# Shaping a nanobody interface against a bacterial YgiT-type zinc finger

The surface that the nanobody covers on this bacterial YgiT-type zinc finger spans cysteine-bearing loops, neighbouring strands and one face of a helix. It presents a mixture of hydrophobic side chains, charged groups and exposed backbone.

Target sequence: MKCPICKHGNTHQGVASITLERGSSTMMFKNVPAEVCENCGEAYHDAKITRSLLEQANQAAQHGVELDVRRYATA

Starting nanobody: QVKLEESGGGSVQAGGSLRLSCAASGHTSSIYSMGWFRQVPGKEREGVARIRSGGGSTWYADSVRDRFTISQDNAKNTVYLQMNSLKLEDTAIYYCTLLSWDIDDGGILERVWGQGTQVTVSS

All structures and binding effects described here are computed, and none is measured. Residues are numbered sequentially along each chain, without an antibody numbering scheme. Each variant is made from, and compared with, the parent sequence, meaning the best design up to that point. Mutations always refer to the binder.

## 1. Trp101Leu

Trp101, in CDR3, rests against the target's Glu42. With leucine in its place, predicted affinity rises, and the variant becomes the parent sequence. Leu101 only grazes target Ala43 and His45, while a backbone hydrogen bond to target Thr19 passes from binder Gly54 to Ser53. The smaller side chain may let the surrounding loops settle more comfortably.

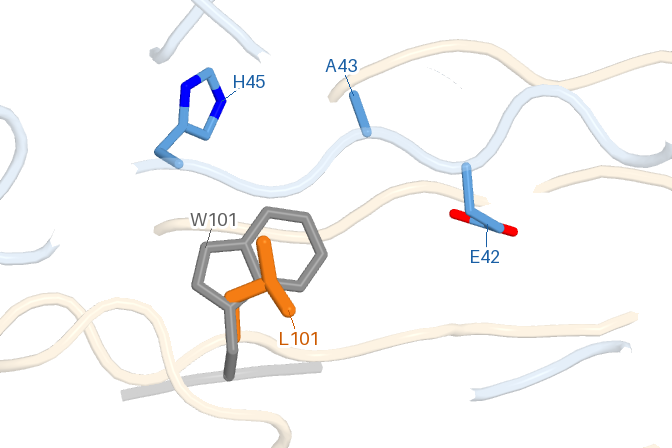
Trp101Leu near Glu42, Ala43 and His45, with the old side chain in gray, the new one in orange and target residues in blue. Throughout, dashed lines are the polar contacts of just the one model drawn; the description keeps to bonds found in a majority of the models.

## 2. Asp104Lys

This mutation reverses the charge of a CDR3 residue whose backbone hydrogen bonds to Arg51 on the target helix. Predicted affinity falls sharply. No reliable bound arrangement emerges, although repulsion between the lysine and Arg51 is a plausible cause.

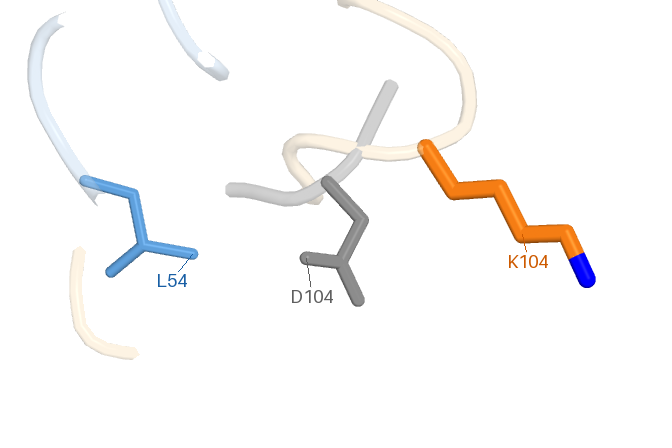
Asp104Lys beside target Leu54.

## 3. Ser30Thr and Asp104Trp

Ser30 in CDR1, which brushes target Thr19, gains a methyl group, while Asp104, bonded to target Arg51, becomes a bulky aromatic. Predicted affinity is far lower, and the complex cannot be modelled with confidence. Together with the lysine result, this suggests that position 104 accommodates large side chains poorly, though Thr30 may contribute.

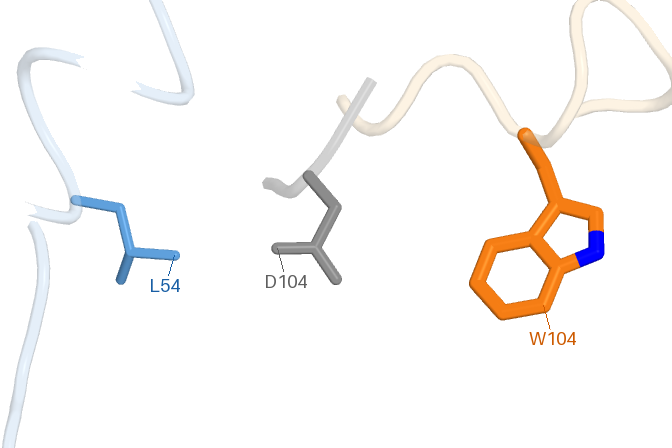
Asp104Trp near target Leu54, with the variant superimposed on the parent's pose.

## 4. Ser57Thr

Ser57 in CDR2 hydrogen bonds with the target strand at Ser17. Threonine keeps the hydroxyl and adds a branch. Predicted affinity falls, so serine stays.

The binder shifts, leaving Thr57 without a stable partner and breaking the bond from binder Ser33 to target Glu42. New packing, including binder Ile31 against target Thr50, apparently does not compensate. The extra methyl may be hard to accommodate in this particular parent.

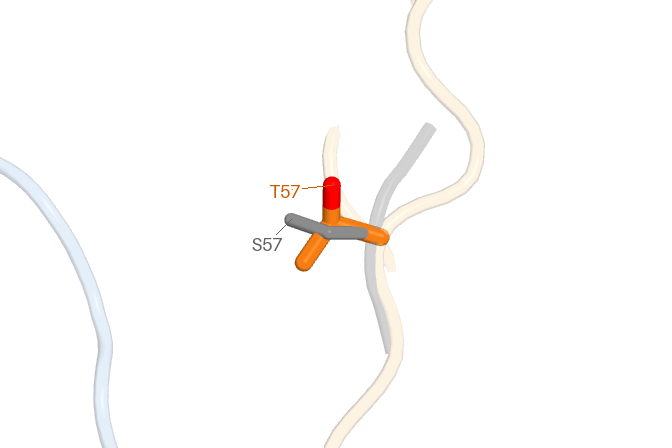
Ser57Thr, with the parent superimposed on the variant's pose.

## 5. Leu99Ile, Ile103Pro and Asp105Asn

All three mutations lie in CDR3. Leu99 contacts target Ile5 and Glu42; Ile103 lies against target Leu20, Thr50 and Leu54; and Asp105 skims the helix at Ala47, Thr50 and Arg51. Predicted affinity is higher, and all three are carried forward.

Ile99 keeps the same partners, Pro103 retains the Leu54 contact and a backbone hydrogen bond to Thr50, and Asn105 remains peripheral. Binder Arg52 gains a salt bridge to Glu42, and binder Arg50 packs against target Cys40. Proline may stiffen the loop in a useful shape, but the individual contributions cannot be separated.

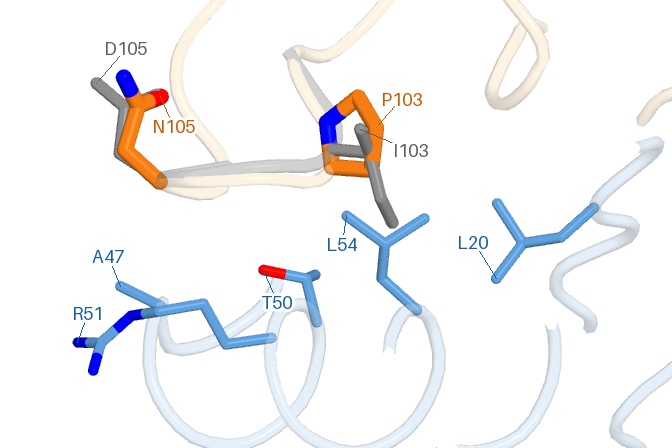
Ile103Pro and Asp105Asn with target Leu20, Ala47, Thr50, Arg51 and Leu54.

## 6. Trp59Tyr and Pro103Ile

Trp59 in CDR2 covers the target loop at Asn39, Cys40 and Gly41. It becomes a smaller aromatic, while Pro103, against target Thr50 and Leu54, reverts to isoleucine. Predicted affinity falls steeply, with no dependable placement of the binder. Since earlier designs dock with Ile103, loss of the broad indole ring is the likelier cause, although it is not tested alone.

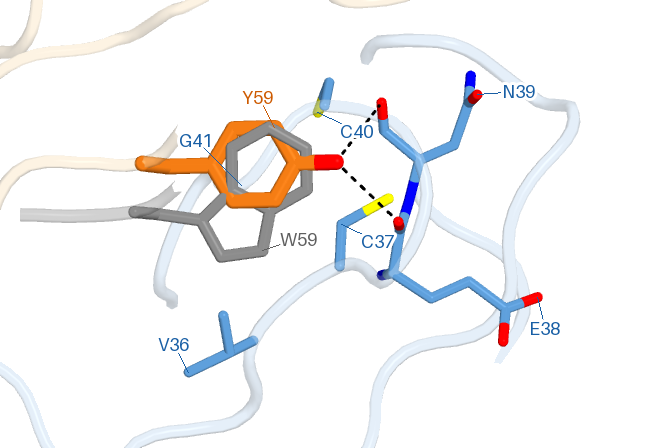
Trp59Tyr beside the target segment from Val36 to Gly41.

## 7. Arg111Tyr

Arg111 in CDR3 leans on target Ile5 and sits near the similarly charged target Lys7. Predicted affinity is essentially unchanged with tyrosine, and the parent sequence stands. Tyr111 preserves the Ile5 contact, so removing the charge seems to offer little by itself.

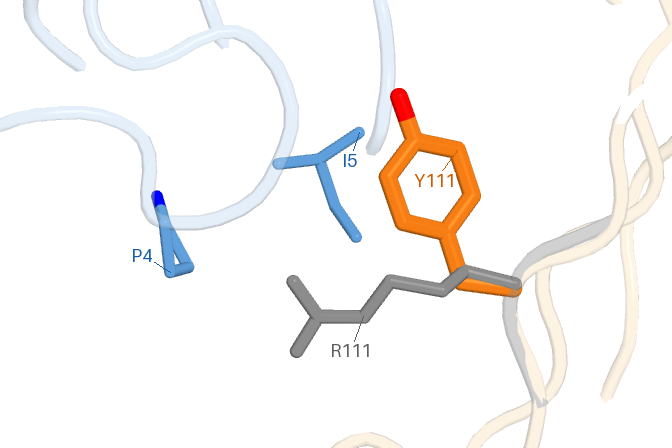
Arg111Tyr next to target Pro4 and Ile5.

## 8. Ser57Thr and Arg111Tyr

Two earlier mutations now appear together. In the current parent, Ser57 touches target Ala16 and hydrogen bonds with Ser17, while Arg111 contacts target Ile5. Predicted affinity rises, and both enter the parent sequence.

Thr57 now keeps all of serine's interactions, and Tyr111 holds Ile5 without placing a positive charge near Lys7. Only Thr57 distinguishes this variant from variant 7, so threonine appears helpful here despite its cost in variant 4. The changes in CDR3 may allow its branched, strand-favouring side chain to fit without displacing the binder.

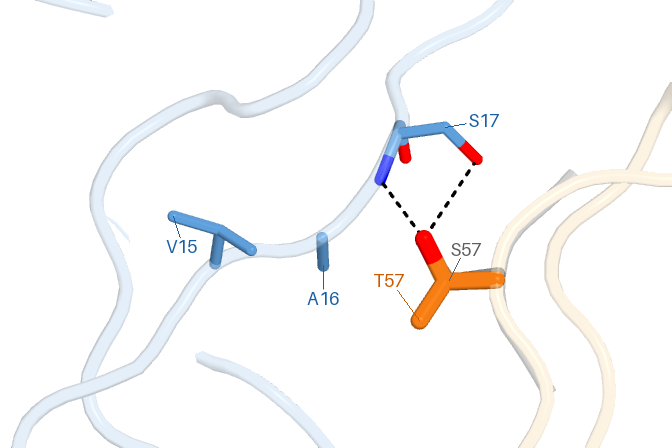
Ser57Thr alongside target Val15, Ala16 and Ser17.

## 9. Arg52Tyr, Gly54Asp and Leu101Phe

Arg52 in CDR2 forms the salt bridge with target Glu42 and hydrogen bonds to His45 and the backbone of Ser17 and Ala43. Gly54 lightly touches target Thr19 and Met28, and Leu101 now rests on target Tyr44. For the triple mutant, predicted affinity is much lower and the bound pose is uncertain. Tyrosine cannot reproduce arginine's charged network, which is a likely explanation, though added bulk at 54 or 101 could also interfere.

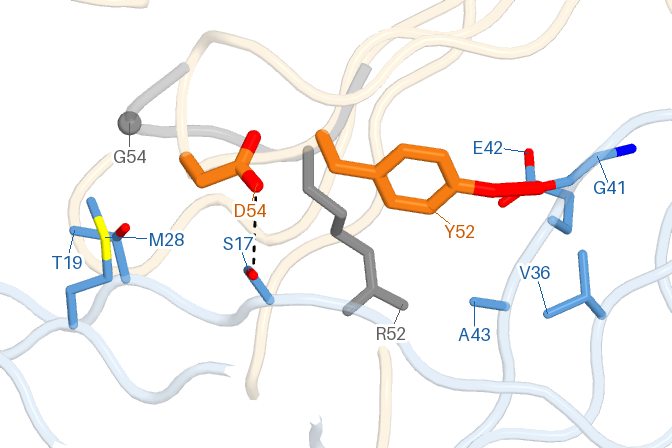
Arg52Tyr and Gly54Asp among target residues including Ser17, Thr19, Met28, Glu42 and Ala43.

## 10. Arg50Thr, Leu101Val and Gly106Pro

Arg50 in CDR2 lies against target Glu42, Leu101 against Tyr44, and Gly106 in CDR3 just reaches target His45, Ala47 and Thr50. Predicted affinity falls a long way, and no convincing complex forms in the model. The shorter side chains may leave gaps, the lost charge may matter near Glu42, or proline may distort the loop.

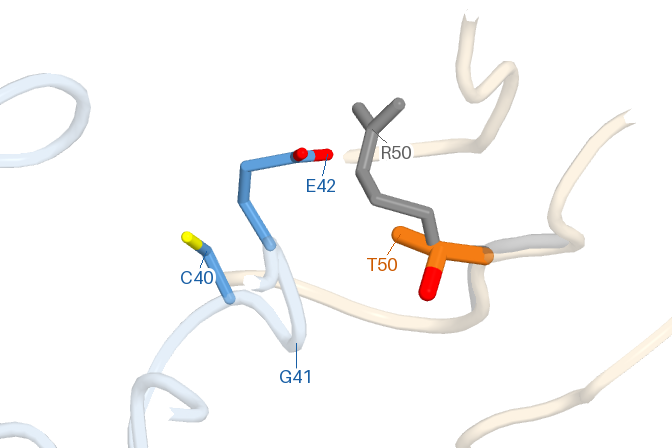
Arg50Thr near target Cys40, Gly41 and Glu42, with the variant overlaid on the parent's pose.

## 11. Ser53Gly

Ser53 in CDR2 hydrogen bonds through its backbone to target Thr19. Without its side chain, predicted affinity is lower, and serine is retained. Gly53 keeps that bond, but others disappear, between binder Gly47 and target Asn39 and between binder Arg52 and target Ser17. In this parent, glycine's flexibility may loosen the surrounding interface.

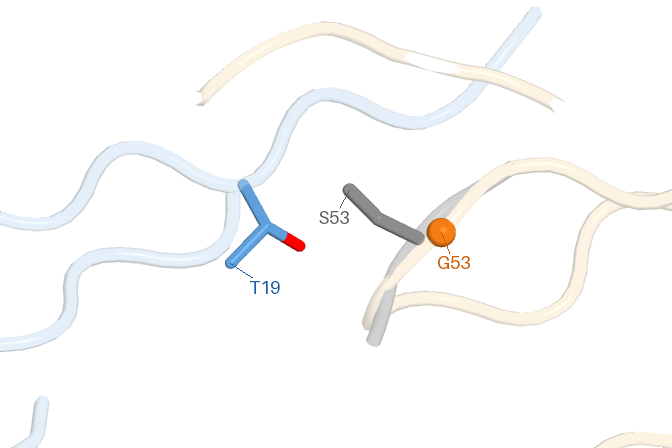
Ser53Gly beside target Thr19.

## 12. Ser33Ala

Ser33 in CDR1 hydrogen bonds to target Glu42, and alanine removes only its hydroxyl. Predicted affinity is far lower, and the binder no longer has a well-defined position. Because the mutation stands alone, it points strongly to that small hydrogen bond donor as an anchor for the carboxylate.

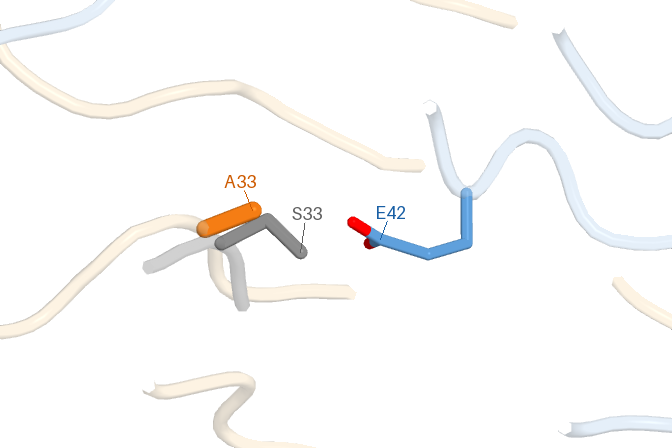
Ser33Ala near target Glu42, with the variant placed on the parent's pose.

## 13. Ser53Gly and Gly107Asn

Ser53, bonded to target Thr19, again becomes glycine, now alongside a mutation at Gly107, a CDR3 residue with no persistent target contact. Predicted affinity rises, and the pair is carried forward.

Gly53 keeps the Thr19 bond, while binder Arg52 gains packing against target Ala16 and binder Pro103 against target Leu20. Asn107 is the only difference from variant 11, yet it has no stable partner on the target. Its effect is presumably indirect, perhaps through the shape of CDR3.

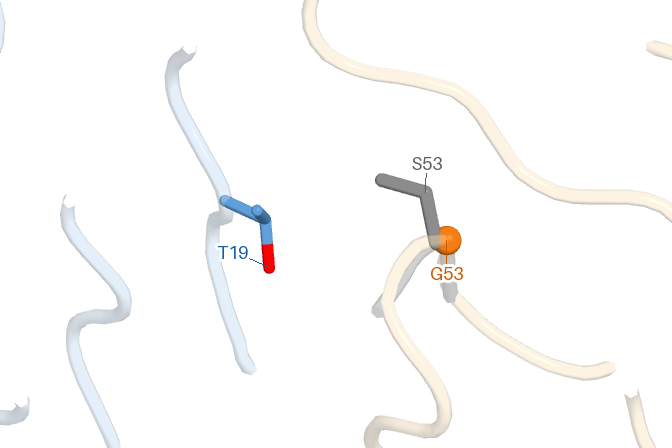
Ser53Gly and the neighbouring target residue Thr19.

## 14. Ser29Leu, Asp104Asn and Tyr111Lys

Ser29 in CDR1 grazes target Glu21, Asp104 bonds to target Arg51, and Tyr111 contacts target Ile5. Predicted affinity holds about level, so none of these mutations is kept. Leu29 stays at the margin, Asn104 preserves the backbone hydrogen bond, and Lys111 still reaches Ile5. Unless opposing effects cancel, position 104 does not need a negative charge, and position 111 accepts varied long side chains.

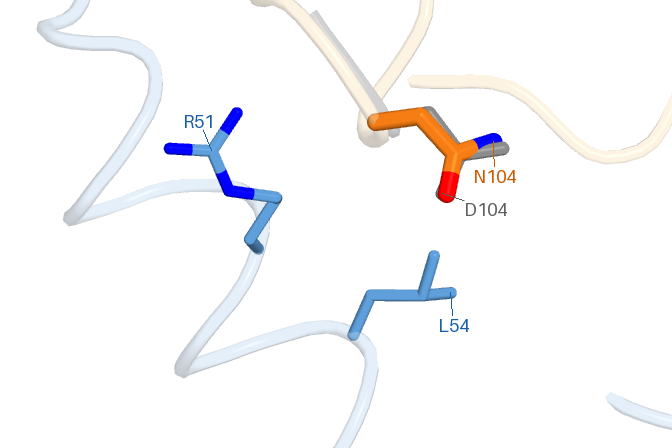
Asp104Asn with target Arg51 and Leu54.

## 15. Ile31Arg, Ser33Ala and Gly54Pro

Ile31 in CDR1 sits against target Ile18 and Thr50, Ser33 bonds to Glu42, and Gly54 lies at the edge of target Thr19 and Met28. Predicted affinity falls heavily, leaving no trustworthy model of the complex. Ser33Ala alone has a similar effect in variant 12, so little can be concluded about the other two mutations.

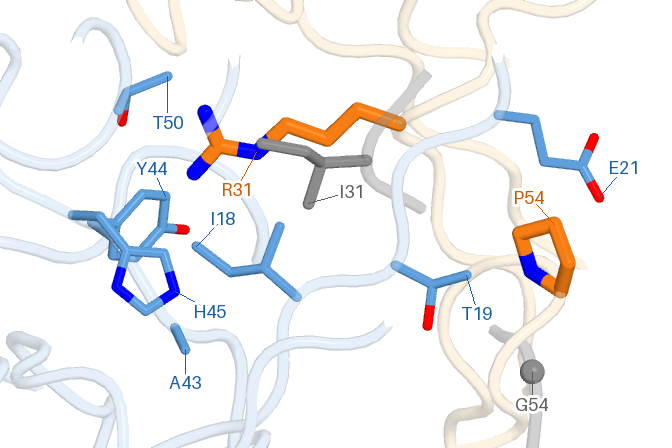
Ile31Arg and Gly54Pro amid target residues including Ile18, Thr19, His45 and Thr50.

## 16. Ser33Glu and Asn105Asp

Acidic residues replace Ser33, the partner of target Glu42, and Asn105, which only skims the target helix. Predicted affinity is much lower. Glu33 puts a negative charge beside Glu42, and the salt bridge from binder Arg52 is lost, as are the contacts of Gly53 with target Thr19 and Ile108 with target Pro4. Asp105 remains peripheral and is tolerated in earlier designs, making repulsion at position 33 the probable cause.

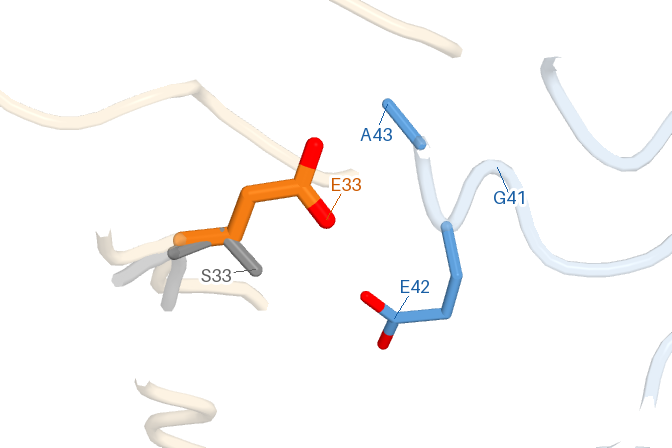
Ser33Glu facing target Gly41, Glu42 and Ala43.

## 17. Gly56Trp and Tyr111Arg

Gly56 in CDR2 makes glancing contact with target Ser17 and Met28, while Tyr111, on target Ile5, reverts to arginine. Predicted affinity falls. Trp56 packs against target Ser17, Met28 and Lys30, and Arg111 keeps Ile5, but binder Thr57 loses its backbone hydrogen bond to Ser17. The added bulk may disturb the fit along the strand, although the reversion could share responsibility.

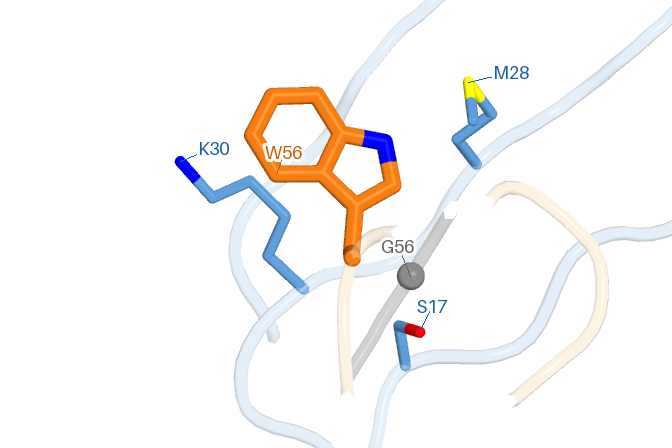
Gly56Trp beside target Ser17, Met28 and Lys30.

## The resulting design and the target's preferences

The best design is variant 13, whose predicted affinity is far higher than that of the starting nanobody. It carries Ser53Gly, Ser57Thr, Leu99Ile, Trp101Leu, Ile103Pro, Asp105Asn, Gly107Asn and Arg111Tyr.

Final sequence: QVKLEESGGGSVQAGGSLRLSCAASGHTSSIYSMGWFRQVPGKEREGVARIRGGGGTTWYADSVRDRFTISQDNAKNTVYLQMNSLKLEDTAIYYCTLISLDPDNGNILEYVWGQGTQVTVSS

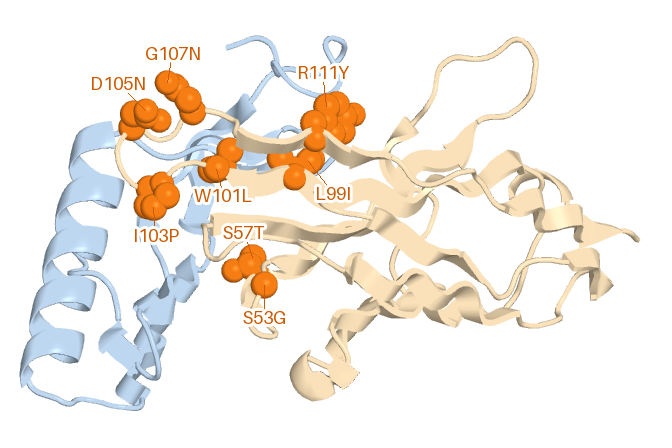
The final complex, with the target in pale blue, the binder in pale orange and side chains that differ from the start as orange spheres.

The predictions favor a binder organised around the target's Glu42, with a small hydroxyl at position 33, an arginine at 52 for the salt bridge and nearby hydrogen bonds, and packing from Arg50 and Ile99. The evidence is most direct for Ser33. Along the target strand, they favor intact hydrogen bonds from binder positions 53 and 57 to Thr19 and Ser17. Glycine and threonine are favored at those positions only in combination with changes in CDR3.

Around this polar centre, the preferred contacts are largely nonpolar. Binder Trp59 and framework Phe37 cover the cysteine-bearing loops, while Ile99, Ile108 and a long or aromatic residue at 111 gather around target Ile5. Binder Ile31 and Pro103 bridge strand and helix, with leucine preferred over tryptophan at 101 and a compact aspartate or asparagine at 104.

The predictions disfavor removing the hydroxyl at 33, placing an acid beside Glu42 and introducing lysine at 104. On the less direct evidence of combined mutations, they also disfavor replacing Arg50, Arg52 or Trp59, putting tryptophan at 104, and adding bulk at 56 at the expense of a backbone hydrogen bond.